A binder for this BrnT family toxin faces a chemically mixed surface. Aromatic rings, acidic and basic side chains, and exposed backbone lie close together, and covering any polar group means replacing the water around it. The binder here is a nanobody of 118 residues, numbered sequentially rather than by an antibody scheme. All structures and binding effects are predictions, not measurements, and may be mistaken.

Target sequence: MGKTVIHGNFEWDSDKAETNKKKHGIAFEEILPMFYSPLFWEQLDTAHSTAEETRYWGIARINGFVVVVCNYMEKKRIRIISARISTKEEERRYEEWCKQFYR

Starting nanobody: QVQLQESGGGLVQAGGSLRLSCAASGTTDGINKMGWYRQAPGKEREFVATILKLGLISYADSVKGRFTISRDNAKNTVYLQMNSLKPEDTAVYYCAVFVVNEGGDLYWGQGTQVTVSS

The two are predicted to dock like this:
Amino acid sequence: MGKTVIHGNFEWDSDKAETNKKKHGIAFEEILPMFYSPLFWEQLDTAHSTAEETRYWGIARINGFVVVVCNYMEKKRIRIISARISTKEEERRYEEWCKQFYR
Amino acid sequence: QVQLQESGGGLVQAGGSLRLSCAASGTTDGINKMGWYRQAPGKEREFVATILKLGLISYADSVKGRFTISRDNAKNTVYLQMNSLKPEDTAVYYCAVFVVNEGGDLYWGQGTQVTVSS
């Protein structure tokens, strides 16, 4: 575990941020706007949640890409765990969910 | 199952104020994002404001500085204070509640009419 980086309403582990950037090409600082998107969609991550730590998937379009963020609510901040580009199926589900706002 | 009770709409003169409320009841565990959307006749539904459980707030550019969203987490109630109202704010305003469950369910209120006369 690295150090906890505080960035406004958000926080993350510095080592995780480095690994995520190497693996997925995404800096956590770049995806923070997705949490303010009117089309931000969040779901319970049952596969990665534990009794001690409930995790969430967040999904939104940022700069033309659909991004999936794994996060956890830590006291007063949102803790970012990982962020990656969606699969095509995830993008399709996201676009279908978005239709309820415009049709 | 979430039920939404909206209130506060009506007719008001330009420059006036209204306060909308939306209380969520039923299976309210997992409510994170709450917000307001609006739809004018002949137009698509548009975003007005959202607020997360932790207090992160977003506004449409057209309402910044005039509208204030807030919430009472204990009551699962979201509010929209609308000041300096303009005729172009005339619309049906919908409460939206986002439940963070496996399905990521979204619930809509029935809508409340806001009419701003010049």

Each round edits the parent sequence, meaning the best design so far. Edits always refer to the nanobody, whose binding loops are CDR1, CDR2 and CDR3.

## Round 1: Position 104

Q: In CDR3, the backbone of Gly104 hydrogen-bonds to target Trp41. What is Gly104Tyr predicted to do to the strength of the complex?

A: It weakens it greatly, and no reliable pose emerges. A bulky ring probably cannot fit where the backbone approaches the target so closely.

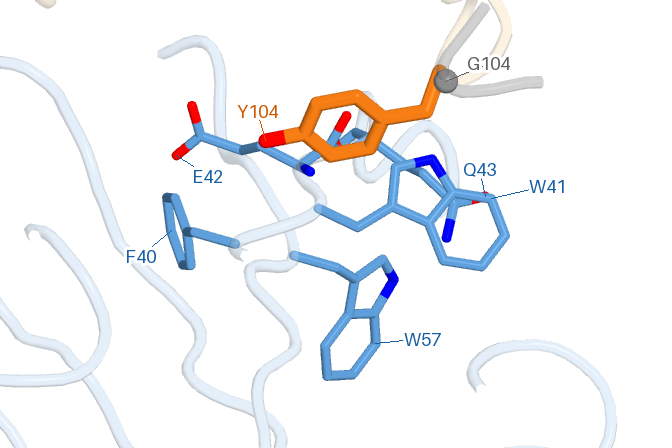
Gly104Tyr laid onto the parent's pose near target Trp41 and Glu42, with the old residue gray, the new one orange and the target blue. These views use one predicted model apiece and draw its polar contacts as dashes; only those that persist from model to model count as bonds in the text.

## Round 2: Position 54

Q: Leu54 in CDR2 rests against target Met73, Lys76 and Arg77. Does Leu54Glu make a better binder in the model?

A: No, a far worse one, with no dependable placement. Despite the basic neighbours, taking a carboxylate out of water here may cost more than it returns.

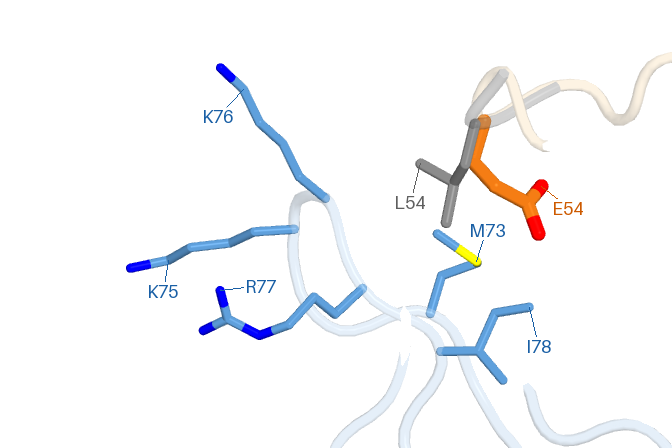
Leu54Glu near target Met73, Lys76 and Arg77.

## Round 3: Positions 54, 100 and 106

Q: Leu54 keeps those contacts, while in CDR3 Val100 lies against target Glu42, Gln43 and Tyr56, and Leu106 against target Gln100 and Phe101. Is Leu54Ile + Val100Ala + Leu106Asp a predicted improvement or regression?

A: A large regression, with the pose unresolved. An aspartate is plausibly a poor partner for an aromatic ring, but the edits cannot be separated.

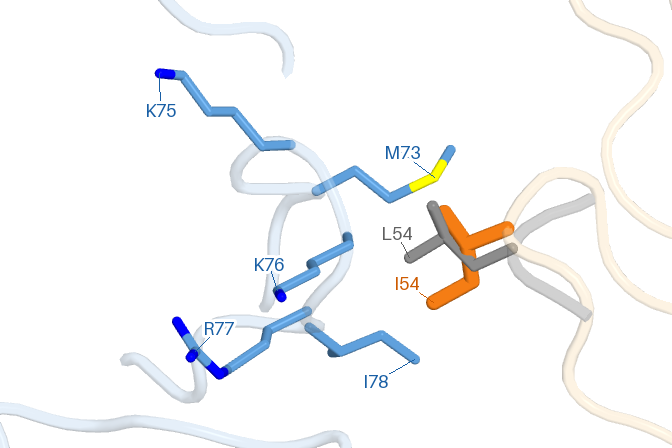
Leu54Ile near target Met73, Lys76 and Arg77.

## Round 4: Positions 52, 100 and 104

Q: Leu52 in CDR2 only grazes target Phe35 and Ile78, while Val100 and Gly104 meet the target's Trp41 strand. What is the expected outcome of Leu52Tyr + Val100Leu + Gly104Asn?

A: Binding is likely much impaired, and the model settles on no arrangement. All three edits add bulk, so crowding is one possible cause.

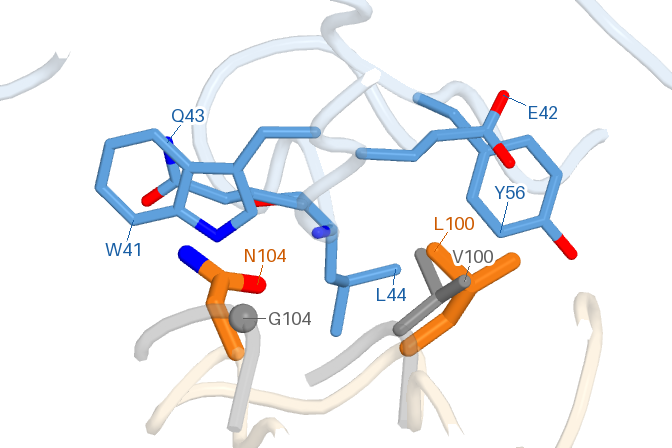
Gly104Asn and Val100Leu laid onto the parent's pose near target Trp41, Glu42 and Tyr56.

## Round 5: Position 99

Q: Val99 in CDR3 makes only marginal contact with target Glu42. What does Val99Ala do to the computed strength of the complex?

A: It weakens it and leaves the pose uncertain. The contacts do not explain this; valine may support the loop's own shape.

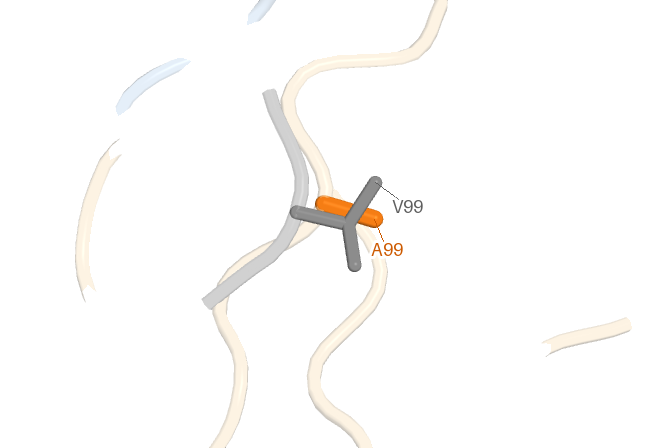
Val99Ala, with no target residue close enough to draw.

## Round 6: Positions 33, 57 and 58

Q: Lys33 in CDR1 hydrogen-bonds to the backbone of target Ser37 and Phe40. In CDR2, Ile57 brushes target Tyr36, while Ser58 lies against it and bonds to its backbone. Is Lys33Arg + Ile57Val + Ser58Gly expected to make a better binder?

A: No, a worse one, without a trustworthy pose. Glycine removes a hydroxyl and may loosen CDR2, though no edit is tested alone here.

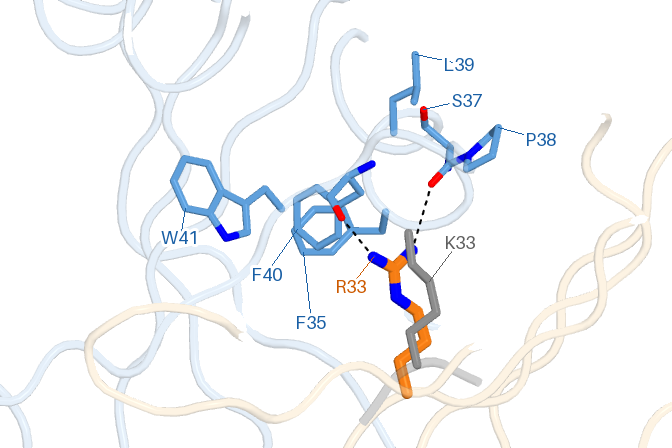
Lys33Arg near target Ser37, Pro38 and Phe40.

## Round 7: Position 106

Q: Leu106 covers target Gln100 and Phe101. Is Leu106Lys an improvement or a regression in predicted binding?

A: A steep regression, with no convincing complex. Leucine's branched hydrocarbon probably suits this aromatic helix face better than a flexible, charged chain.

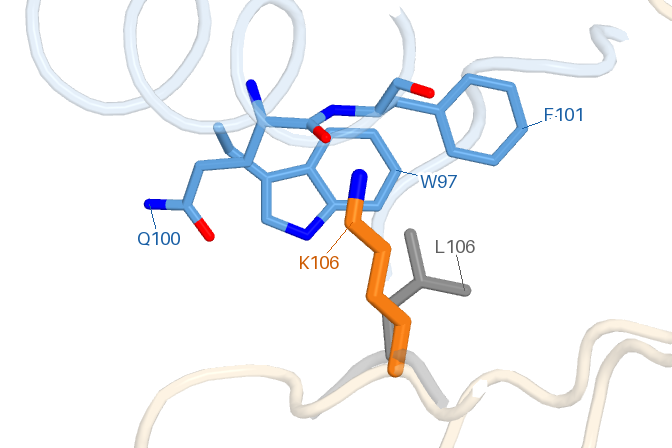
Leu106Lys near target Trp97, Gln100 and Phe101.

## Round 8: Positions 103, 104 and 106

Q: Gly103 in CDR3 skims target Trp41 and Gln43, Gly104 bonds to that tryptophan, and Leu106 meets the target helix. What outcome is expected from Gly103Arg + Gly104Lys + Leu106Tyr?

A: Binding is likely badly impaired, and the placement is unclear. This fits a lack of room at 104, although the other edits may contribute.

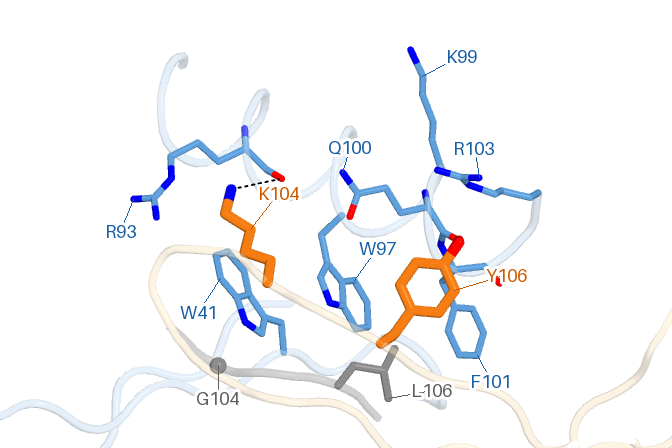
Leu106Tyr and Gly104Lys near target Trp41, Trp97 and Phe101.

## Round 9: Positions 56, 57 and 102

Q: Leu56 in CDR2 nestles against target Asn9, Phe10 and Tyr36, Ile57 brushes that tyrosine, and Glu102 in CDR3 touches target Thr46. What does Leu56Ala + Ile57Met + Glu102Tyr do to the modelled complex?

A: It weakens it sharply, yielding no credible pose. Alanine may leave a hydrophobic patch uncovered, but its share of the loss is unknown.

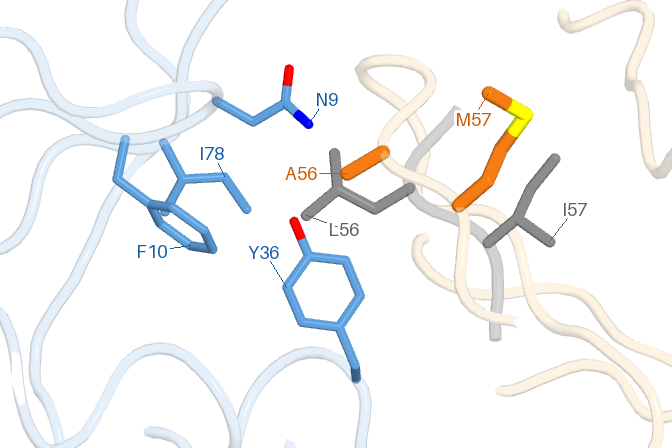
Leu56Ala and Ile57Met near target Asn9, Phe10 and Tyr36.

## Round 10: Position 52

Q: Leu52 hardly reaches target Phe35 and Ile78. Does Leu52Arg make a better binder by prediction?

A: Yes, it does, and it becomes the parent sequence. Arg52 forms salt bridges with target Glu42 and Glu74, so its length and charge appear to exploit acids that leucine cannot. Nanobody Asn32 gains a hydrogen bond to target Glu74, and Leu54 trades target Met73 for Glu74 and Lys75.

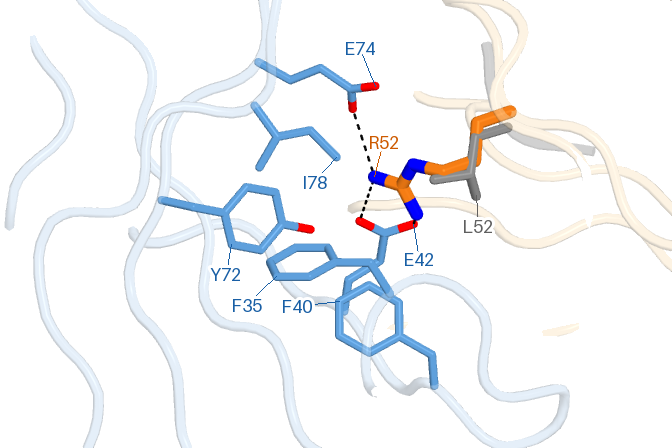
Leu52Arg near target Glu42, Glu74 and Ile78.

## Round 11: Positions 54, 56 and 106

Q: Leu54 now lies along target Glu74, Lys75 and Lys76, Leu56 against target Asn9, Phe10 and Tyr36, and Leu106 against target Gln100 and Phe101. Is Leu54Trp + Leu56Asn + Leu106Gln a computed improvement or regression?

A: A major regression, with no firm pose. Either the large ring or the two amides replacing hydrophobic contacts could be responsible.

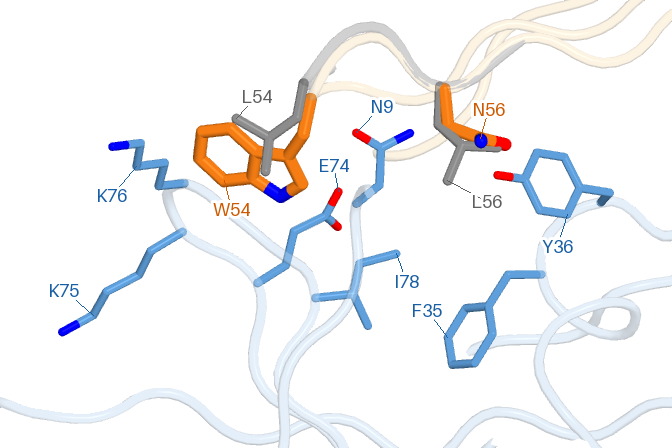
Leu56Asn and Leu54Trp laid onto the parent's pose near target Asn9, Tyr36 and Lys75.

## Round 12: Positions 32, 54 and 98

Q: Asn32 in CDR1 hydrogen-bonds to target Glu42 and Glu74, Leu54 also touches that Glu74, and Phe98 in CDR3 sits against target Trp97 and Phe101. What should we expect from Asn32Phe + Leu54Glu + Phe98Lys?

A: Binding is likely severely impaired, and the pose is indeterminate. Leu54Glu already fares badly alone, and the other edits remove a hydrogen-bonding amide and an aromatic ring.

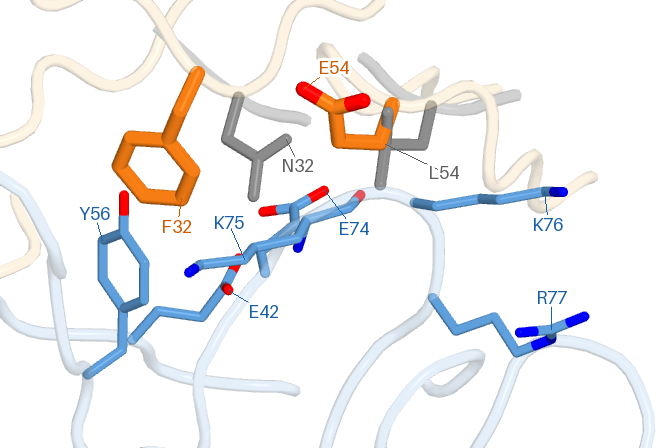
Leu54Glu and Asn32Phe near target Glu42, Glu74 and Lys75.

## Round 13: Position 58

Q: Ser58 touches target Tyr36 and hydrogen-bonds to its backbone. What does Ser58Tyr do to predicted binding strength?

A: It weakens it. Tyr58 lies against target Phe35 and Tyr36, but the hydrogen bond disappears and Leu56 loses contact with that tyrosine. The added packing apparently fails to repay those losses.

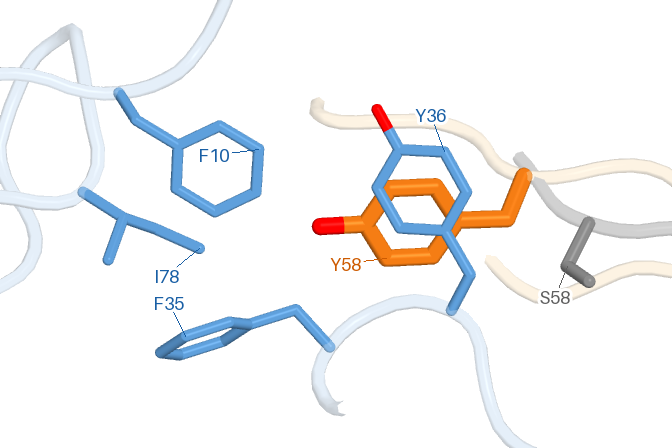
Ser58Tyr near target Phe35 and Tyr36.

## Round 14: Position 33

Q: In the current parent sequence, Lys33 only lightly touches target Ser37, Phe40 and Glu42. Does Lys33Arg make a better binder in the model?

A: Yes, it does, and it is carried forward. Arg33 lies against target Phe40, bonds to its backbone and forms a salt bridge with target Glu42. Glu102 gains a backbone hydrogen bond to target Gln43, while Leu54 leaves target Lys76. The broad guanidinium group probably serves several partners at once. The loss in round 6 may therefore reflect the accompanying edits or the absence of Arg52.

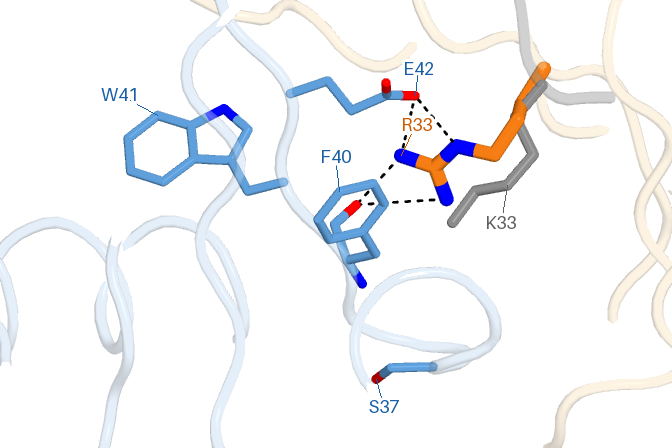
Lys33Arg near target Phe40 and Glu42.

## Round 15: Positions 33, 52 and 100

Q: Arg33 and Arg52 pair with the target's glutamates, and Val100 contacts target Glu42, Gln43, Leu44 and Tyr56. Is Arg33Val + Arg52Met + Val100Tyr a predicted improvement or regression?

A: A large regression, with no well-defined complex. Removing both positive charges is a plausible cause, and tyrosine may also crowd the strand.

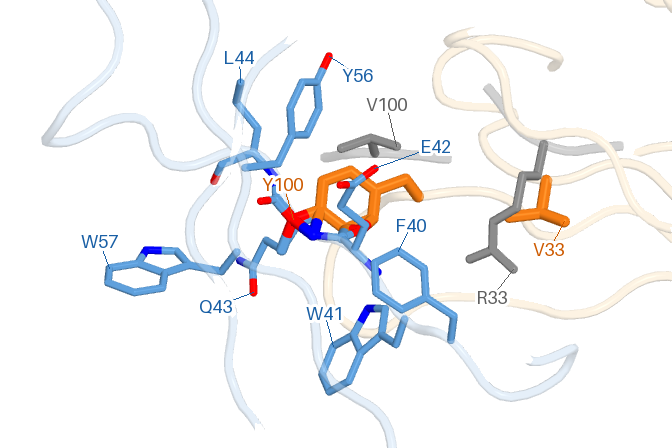
Val100Tyr and Arg33Val near target Phe40, Glu42 and Tyr56.

## Round 16: Positions 103, 104 and 106

Q: The backbones of Gly103 and Gly104 bond to target Trp41, and Gly104 also bonds to target Trp97. Leu106 covers target Gln100 and Phe101. What is the expected outcome of Gly103Phe + Gly104Ser + Leu106Arg?

A: Binding is likely impaired. Phe103 merely grazes target Gln43, Ser104 bonds to target Trp41 and the Glu42 backbone, and Arg106 lies along target Trp97, Gln100 and Phe101. Leu54 gains target Lys76 and Arg77. However, target Trp97 loses both the bond from 104 and its contact with Phe98, which may outweigh the gains.

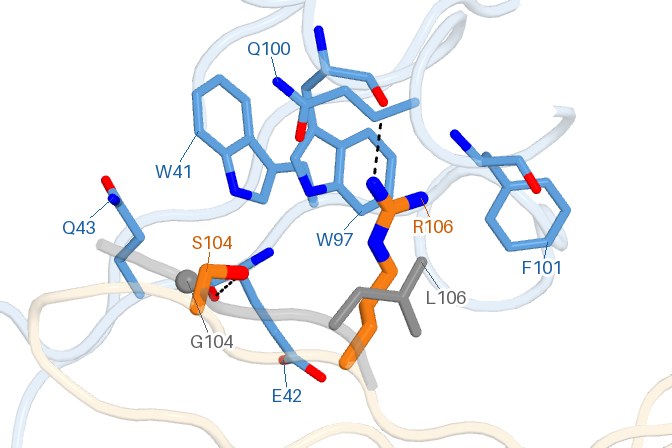
Gly104Ser and Leu106Arg near target Trp41, Trp97 and Phe101.

## Round 17: Positions 56, 58 and 100

Q: Leu56 touches target Asn9 and Tyr36, Ser58 now barely reaches that tyrosine, and Val100 lies against target Glu42, Gln43, Leu44 and Tyr56. What does Leu56Ile + Ser58Asn + Val100Ala do to the computed strength of the complex?

A: It strengthens it, and all three edits join the parent sequence. Ile56 meets target Asn9 and Ile78, Asn58 touches target Tyr36 and bonds to its backbone, and Ala100 keeps target Glu42 and Tyr56. Asn32 switches its bond from target Glu74 to Glu42, and Gly103 loses its bond to target Trp41. The restored link at 58 may help, but the credit belongs to the set.

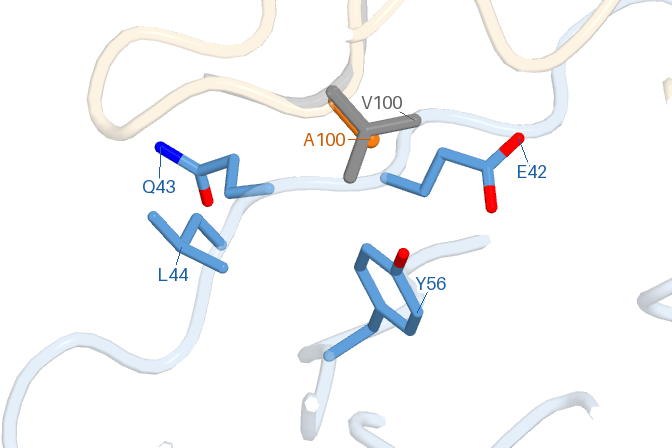
Val100Ala near target Glu42, Gln43, Leu44 and Tyr56.

## Round 18: Positions 52, 56 and 100

Q: Arg52 bridges target Glu42 and Glu74, Ile56 touches target Asn9 and Ile78, and Ala100 touches target Glu42 and Tyr56. Is Arg52Phe + Ile56Leu + Ala100Val expected to make a better binder?

A: No, a much worse one. Leu56 and Val100 regain their earlier contacts, but Phe52 only rests against target Phe40. Arg33 also loses its salt bridge, Glu102 its bond to target Gln43, and Leu54 its contact with target Lys75. The lost charge pairing is a likely explanation, though three edits act together.

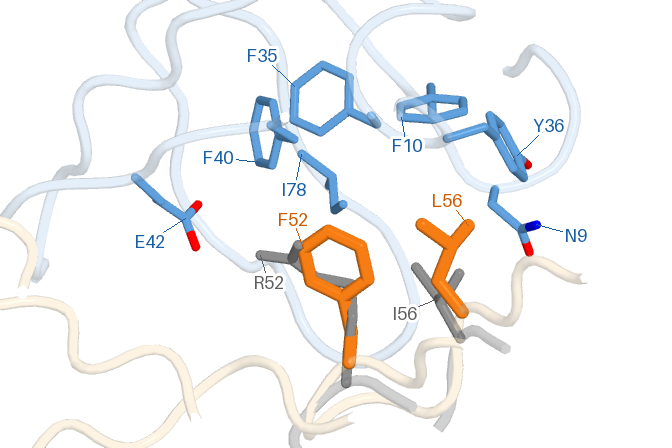
Arg52Phe and Ile56Leu near target Tyr36, Phe40, Glu42 and Ile78.

## Round 19: Positions 54, 57 and 103

Q: Leu54 lies against target Glu74 and Lys75, Ile57 brushes target Tyr36, and Gly103 skims target Trp41 and Gln43. Is Leu54Asn + Ile57Thr + Gly103Tyr a predicted improvement or regression?

A: An improvement, and the edits are kept. Asn54 touches target Glu74 and hydrogen-bonds to the Lys75 backbone, while Thr57 remains peripheral. Tyr103 bonds through its backbone to target Trp41, and Asn32 regains target Glu74. These added hydrogen bonds plausibly explain the shared gain.

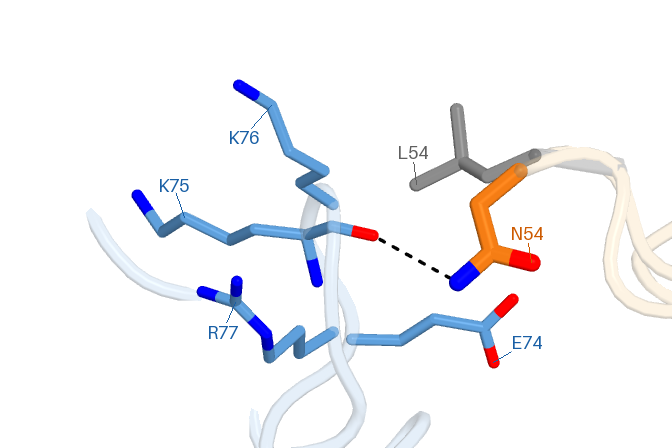
Leu54Asn near target Glu74, Lys75 and Lys76.

## What this target wants

The round 19 design is the best overall, with a confidently modelled interface and far better predicted binding than the start. It carries Lys33Arg + Leu52Arg + Leu54Asn + Leu56Ile + Ile57Thr + Ser58Asn + Val100Ala + Gly103Tyr.

Final nanobody: QVQLQESGGGLVQAGGSLRLSCAASGTTDGINRMGWYRQAPGKEREFVATIRKNGITNYADSVKGRFTISRDNAKNTVYLQMNSLKPEDTAVYYCAVFVANEYGDLYWGQGTQVTVSS

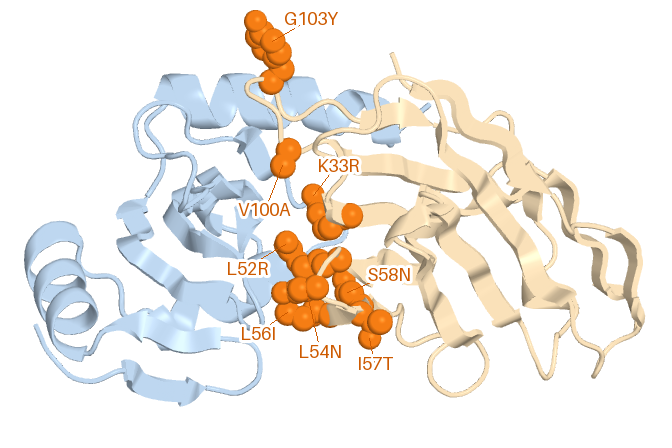
The final complex, with the target pale blue, the nanobody pale orange and the changed side chains as orange spheres.

Above all, the predictions favor arginines at nanobody positions 52 and 33, each supported by a single edit. Both pair with target Glu42, and Arg52 also reaches target Glu74, while Asn32 hydrogen-bonds to both acids. With evidence only from combined edits, they favor neutral amides at 54 and 58 to meet the target's backbone, a branched hydrophobic residue at 56, and a small one at 100.

They also favor preserving the contacts with the target's aromatic helix face, where nanobody Phe98 and Leu106 cover Trp97 and Phe101, helped by framework Tyr37 and Trp108. In CDR3, Asn101 pairs backbone to backbone with target Leu44, and position 103 accepts tyrosine, but every variant replacing Gly104 fares worse. The other changes to avoid, by these predictions, are glutamate at 54, tyrosine at 58, lysine at 106, alanine at 99, and giving up the arginines' charge.